Student: The target is a bacterial dsDNA nuclease domain-containing protein: MGKSTKKKNKKVTAPKANIQELSISRDGGQIALRGYSYQFLYSCYLILSSSNPSNFFQLEGIEDIDCIMQKNGSNDITHIQLKYSVNKQDASFLTDVLKNFLEAYLLDQNRFFKLVYDFPVAKGHLSKIFASKLDEKSRTYWAGVISNIKKNNPSWNWSVYDFDKFISHLSFEKIEKSILATEIEKTLISVC

The starting nanobody, numbered sequentially along its chain, is: QVQLVESGGGLVQPGGSLRLSCAASGSNGIILIMGWYRQAPGEQRESVASMPITGKADYADSVKGRFTISRDNAKNTVALQMNSLKPEDTAVYYCHAIEAAPPRLEDYWGQGTQVTVSS

Here is the predicted structure of the unmutated complex.
Amino acid sequence: MGKSTKKKNKKVTAPKANIQELSISRDGGQIALRGYSYQFLYSCYLILSSSNPSNFFQLEGIEDIDCIMQKNGSNDITHIQLKYSVNKQDASFLTDVLKNFLEAYLLDQNRFFKLVYDFPVAKGHLSKIFASKLDEKSRTYWAGVISNIKKNNPSWNWSVYDFDKFISHLSFEKIEKSILATEIEKTLISVC
Amino acid sequence: QVQLVESGGGLVQPGGSLRLSCAASGSNGIILIMGWYRQAPGEQRESVASMPITGKADYADSVKGRFTISRDNAKNTVALQMNSLKPEDTAVYYCHAIEAAPPRLEDYWGQGTQVTVSS
Repeated sequence: MGKSTKKKNKKVTAPKANIQELSISRDGGQIALRGYSYQFLYSCYLILSSSNPSNFFQLEGIEDIDCIMQKNGSNDITHIQLKYSVNKQDASFLTDVLKNFLEAYLLDQNRFFKLVYDFPVAKGHLSKIFASKLDEKSRTYWAGVISNIKKNNPSWNWSVYDFDKFISHLSFEKIEKSILATEIEKTLISVC
Repeated sequence: QVQLVESGGGLVQPGGSLRLSCAASGSNGIILIMGWYRQAPGEQRESVASMPITGKADYADSVKGRFTISRDNAKNTVALQMNSLKPEDTAVYYCHAIEAAPPRLEDYWGQGTQVTVSS
């Protein structure tokens, strides 16, 4: 879609959105906001807490379910993938996330990738990877996951791939859904 | 659907001033950010200034100290005071807004207003 507006409609009487009404009428605010999707909450949180609000946030969901694109400069883009689950996530989820990030990274090595999540993680290699606390065994496990992705995607341009450079463009951040709701409520209340 | 209506563009001599205004109507949610972009012929559209609902403005380096953005959260209006204008500021200026209207965030653009800085 182009960046130009569609048209002017001056006489439309729309329901007014009031920041205080949004906070007050939502039964303590926090509980009502928790009913919204993790993607919606994180996007609001990111915009409200941004130190660089001129960045353009785009939601991109072709075949991807929860992805935000954040510009960090004219050519520096961070792909932010979101995942919320009450269920523990396993190696197949890590594979899916890394596949998505690798596909974009192999096309443009200036891109950065972030997983923002709220789900339980089994102890061991996965918990260290998701906490960004790698040791040698967890690093080897991670490299093995990528090796399988490479084996299954031989047509990708692996000539630009280096494990250490790739993981230096990755970050993982756990943010509880309830924390997002609380921070949004506090901010919206304070600006009214 | 949010509609953005700009006003205040025109022709001005170098060193002059203009004030752009933009009003948003039709919001079913909260407008989190309002701001201004510009596009000169043959150039990509670039951010000029933005004003989130929190009130902490951000500016492109090329306009810092010359332009001032202001916002009225209750009226959903934003203004751009442009001082010490240079020929390089010549562009179409677009109002931009990001609305949080659950379940989605959406951005909207105005039709644009021409600013021409020429002797």

Tutor: All structures and outcomes here are computed predictions, untested by experiment.

Student: What does Asp58Val + Ile98Phe do to the binder?

Tutor: It ranks far worse than the starting design, which remains the parent. Asp58 in CDR2 only grazes target Asn52, as Ile98 in CDR3 does target Ile47. The variant has no reliable pose, so contacts cannot explain the drop.

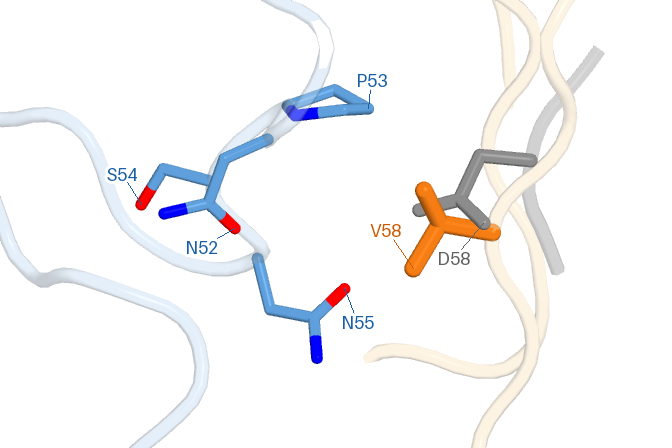
Asp58Val near target Asn52, Pro53 and Ser54, with the old side chain gray, the new one orange and target residues blue. These views use one predicted model apiece and draw its polar contacts as dashes; the description keeps to bonds found in a majority of the models.

Student: And Leu32Phe + Ile33Ser, in CDR1?

Tutor: Predicted affinity decreases sharply. In the parent, Leu32 rests against target Cys44 and Ile47, and Ile33 against target Ile47 and Pro53. The variant cannot be placed confidently. Phenylalanine may crowd this hydrophobic patch, or small, polar serine may leave it uncovered.

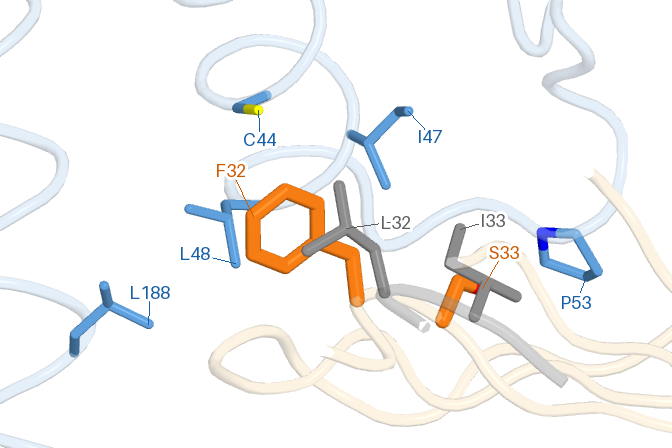
Leu32Phe + Ile33Ser with target Cys44, Ile47, Leu48 and Pro53.

Student: How about Pro52Val + Leu105Tyr?

Tutor: The predicted effect is neutral, so the parent stays. In a shifted pose, CDR2's Val52 keeps proline's contact with target Pro53 and adds Ile47 and Leu48. CDR3's Tyr105 retains target Phe40, Ser43 and Cys44, reaches Ile47, and hydrogen-bonds to the Phe40 and Cys44 backbone. Extra contacts need not improve a design.

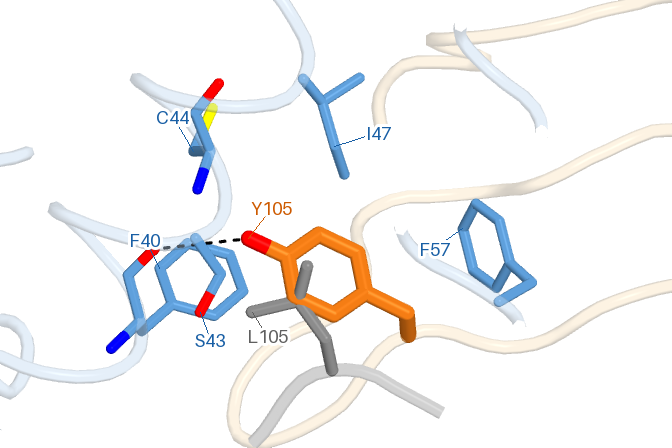
Leu105Tyr beside target Phe40, Ser43, Cys44 and Ile47.

Student: What happens with Pro102Val?

Tutor: It ranks worse and is dropped. Both residues meet target Tyr36 and Phe40, but the binder moves and its Ile53 loses target Val191. Proline's rigidity may help hold CDR3 in shape.

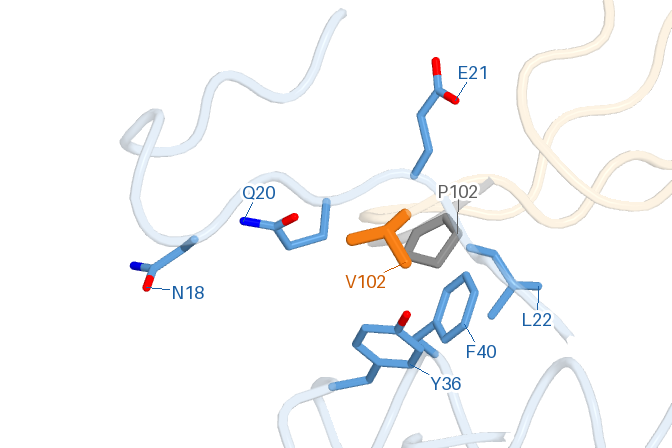
Pro102Val near target Tyr36 and Phe40, with the old binder laid onto the new pose.

Student: And Ala100Gln + Asp107Phe, also in CDR3?

Tutor: The predicted effect is strongly negative, with no dependable pose. The parent's Ala100 sits against target Phe40, while its Asp107 has no steady partner. Longer, polar glutamine may fit that ring poorly, though either mutation could be responsible.

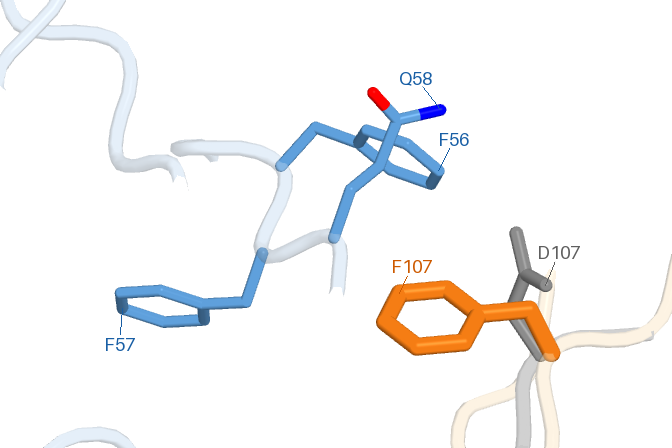
Asp107Phe near target Phe56, Phe57 and Gln58, with the variant laid onto the parent's pose.

Student: What about Ile30Val + Leu105Asp?

Tutor: This step ranks far worse, and its placement is uncertain. In the parent, CDR1's Ile30 touches target Ile19 and Leu188, and binder Leu105 covers target Phe40, Ser43 and Cys44. Burying aspartate's charge there is probably costly, and valine's shorter reach may contribute.

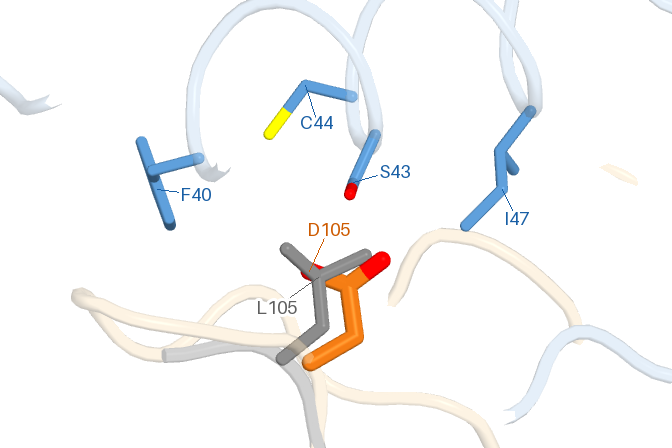
Leu105Asp near target Phe40, Ser43 and Cys44, with the variant laid onto the parent's pose.

Student: How does Ser50Trp + Ile53Leu fare, in CDR2?

Tutor: Predicted affinity decreases, so the parent stands. Binder Ser50 brushes target Pro53 and Ser54, whereas tryptophan finds no lasting contact. Leu53 meets target Val191 as isoleucine does. The pose shifts, perhaps to accommodate tryptophan's bulk.

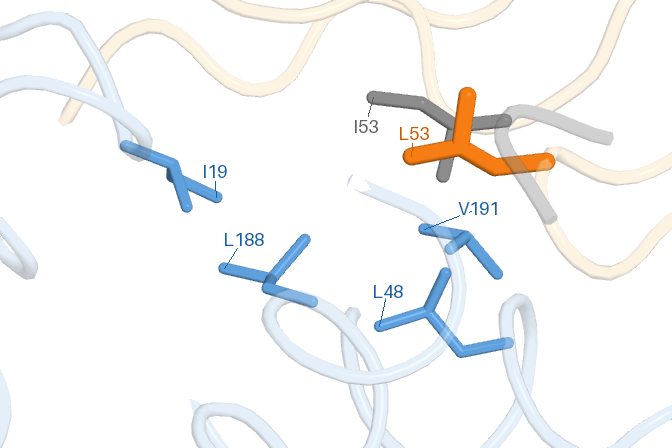
Ile53Leu with target Leu48, Leu188 and Val191.

Student: And Gly29Met + Leu105Gly?

Tutor: There is a large decrease in predicted affinity, and no convincing pose. CDR1's Gly29 only skims target Ala17. Glycine at 105 removes the side chain covering target Phe40, Ser43 and Cys44, a plausible cause, although methionine may also interfere.

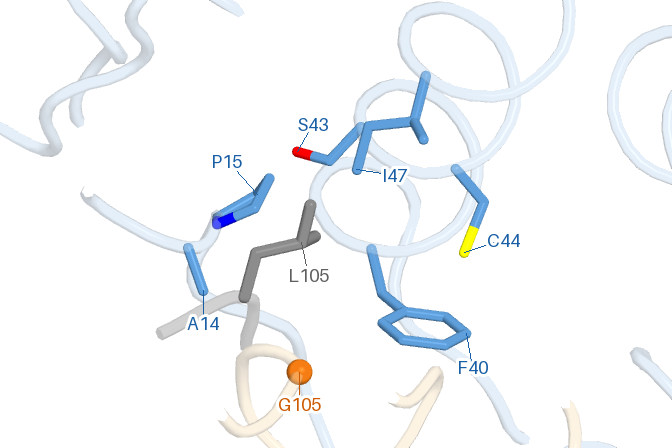
Leu105Gly beside target Phe40, Ser43, Cys44 and Ile47.

Student: What comes of Ile33Leu + Thr54Phe?

Tutor: A strongly negative predicted effect. The parent's Ile33 lies against target Ile47 and Pro53, and its Thr54, in CDR2, against target Val191. No trustworthy pose emerges for the variant. Both replacements are hydrophobic, so altered branching or added bulk may be the trouble.

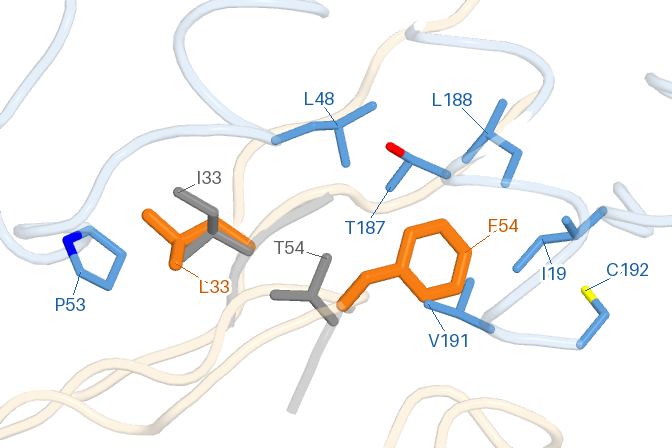
Ile33Leu + Thr54Phe near target Pro53, Leu188 and Val191, with the variant laid onto the parent's pose.

Student: And Asn28Trp + Ala100Tyr?

Tutor: It ranks far worse, leaving the starting design as parent. CDR1's Asn28 hardly reaches target Ala17, binder Ala100 meets target Phe40, and the variant's contacts are unresolved. Both larger residues tried at 100 accompany steep drops, suggesting limited room, but neither is tested alone.

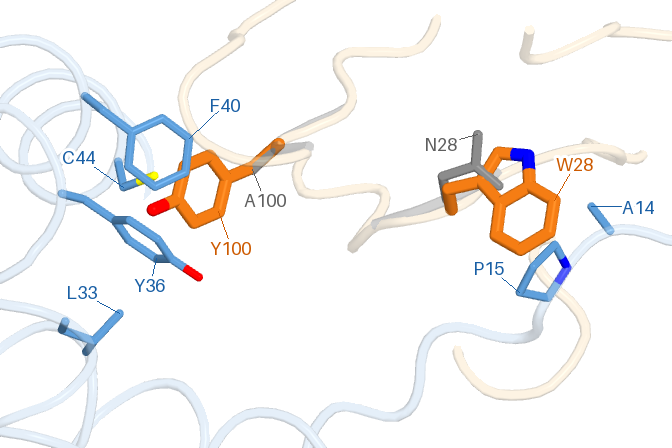
Asn28Trp + Ala100Tyr near target Pro15, Tyr36 and Phe40, with the variant laid onto the parent's pose.

Student: What does Glu106Ile + Asp107Asn do?

Tutor: Predicted affinity increases, and this becomes the parent. Neither CDR3 position has a steady target contact before or after. However, the pose shifts, and binder Arg104 settles against target Glu63 in a salt bridge. Removing neighboring negative charges may favor that pairing, though neither mutation can be credited separately.

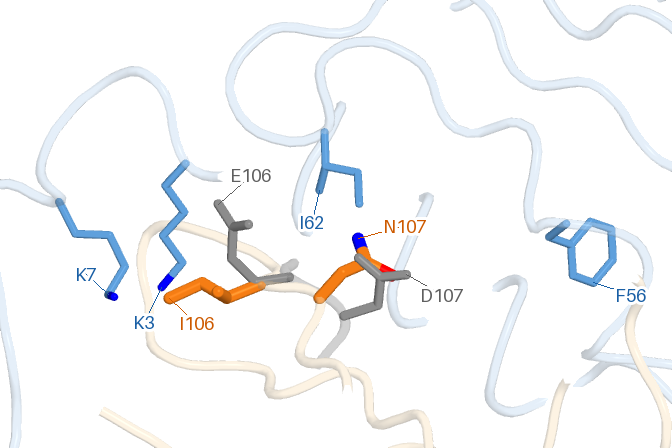
Glu106Ile + Asp107Asn with target Lys3, Lys7, Phe56 and Ile62.

Student: What about Pro52Leu on that parent?

Tutor: The predicted effect is positive, and the mutation is carried forward. Leucine keeps target Pro53 and also reaches Ile47, probably covering the hydrophobic patch more fully. Relative to the parent, binder Ile33 gains contact with target Ile47, binder Ser50 meets target Pro53, and framework Tyr37 hydrogen-bonds to the target's Ser54 backbone. Binder Arg104 loses its salt bridge, so that pairing seems dispensable.

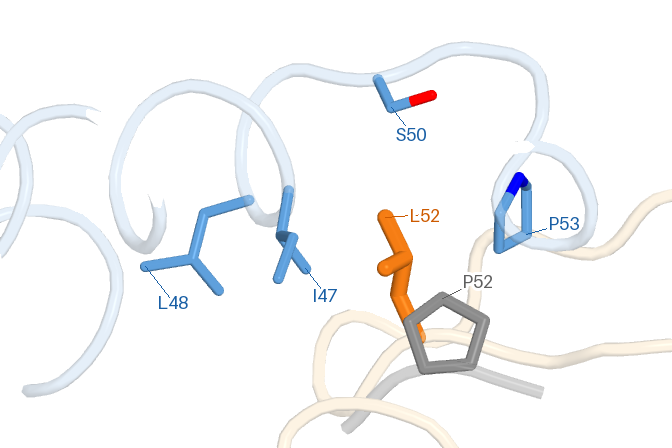
Pro52Leu beside target Ile47, Leu48 and Pro53.

Student: And Asn107Val?

Tutor: Predicted affinity decreases steeply, so asparagine stays. It only lightly touches target Phe56 and Phe57, and valine has no stable contact. As the pose shifts, binder Tyr37 and Asp58 lose their hydrogen bonds to the target's Ser54 backbone, and Asp58 leaves target Asn52. Asparagine may support a loop shape or orientation that those contacts depend on.

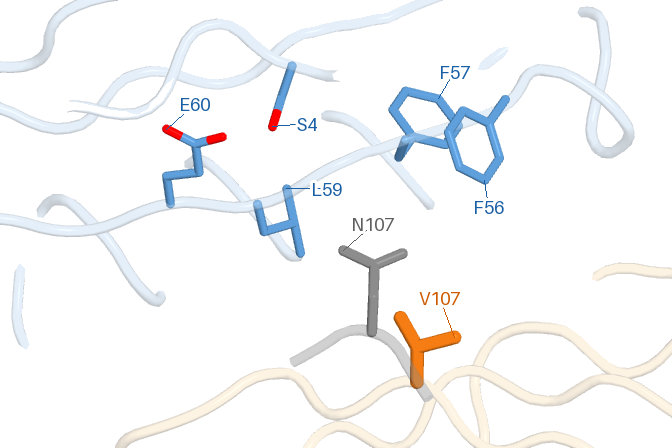
Asn107Val with target Phe56, Phe57 and Glu60.

Student: How does Leu52Asp compare?

Tutor: It ranks far worse, and leucine is retained. Leucine's packing against target Ile47 and Pro53 gives way to an uncertain pose. As a lone mutation, this is clearer evidence that the nonpolar patch disfavors a short, charged side chain.

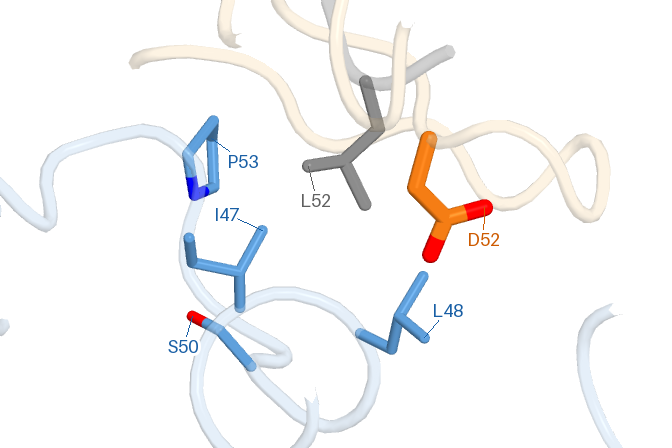
Leu52Asp beside target Ile47, Leu48 and Pro53.

Student: And Ile98Leu + Pro102Tyr?

Tutor: This step ranks better and is kept. Binder Leu98 holds isoleucine's contact with target Phe56 and adds Ile47. Binder Tyr102 keeps target Tyr36 and Phe40 and trades Leu22 for Ser37, hydrogen-bonding to its backbone. Binder Asn107 gains a hydrogen bond to the target's Phe57 backbone, while binder Tyr37 loses its bond to target Ser54. Tyrosine may offset the loss of proline in a way valine cannot, but the gain could also come from Leu98.

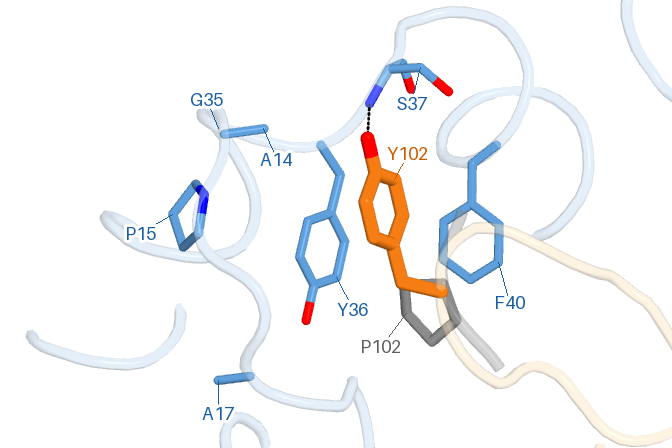
Pro102Tyr with target Tyr36, Ser37 and Phe40.

Student: Which design is best overall?

Tutor: The one carrying Pro52Leu + Ile98Leu + Pro102Tyr + Glu106Ile + Asp107Asn. It ranks far better than the start and has a confidently predicted interface. Its sequence is: QVQLVESGGGLVQPGGSLRLSCAASGSNGIILIMGWYRQAPGEQRESVASMLITGKADYADSVKGRFTISRDNAKNTVALQMNSLKPEDTAVYYCHALEAAYPRLINYWGQGTQVTVSS

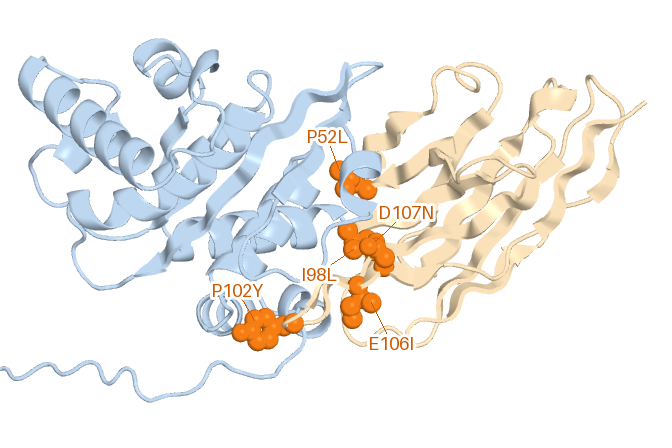
The whole final complex, with the target pale blue, the binder pale orange and side chains that differ from the start as orange spheres.

Student: So what does this target want from a binder?

Tutor: The predictions favor closely fitted hydrophobic cover around target Ile47, supplied by binder Leu32, Ile33, Leu52, Leu98 and Leu105. Of these, Leu52 has the most direct support. Binder Ile30 extends the cover to target Ile19 and Leu188, and binder Ile53 and Thr54 extend it to target Val191. At target Phe40, the best design pairs a small Ala100 with an aromatic Tyr102, while its Tyr37, His96 and Trp109 gather around target Phe57.

Polar residues appear to steady the pose. Binder Asp58 hydrogen-bonds to target Ser54, and binder Asn107 to target Glu60 and the Phe57 backbone. The predictions prefer isoleucine and asparagine to the acidic pair at binder 106 and 107, and disfavor aspartate at 52 and valine at 102 or 107. Less certainly, because these mutations come in pairs, they argue against charge or glycine at 105 and extra bulk at 32, 50, 54 or 100.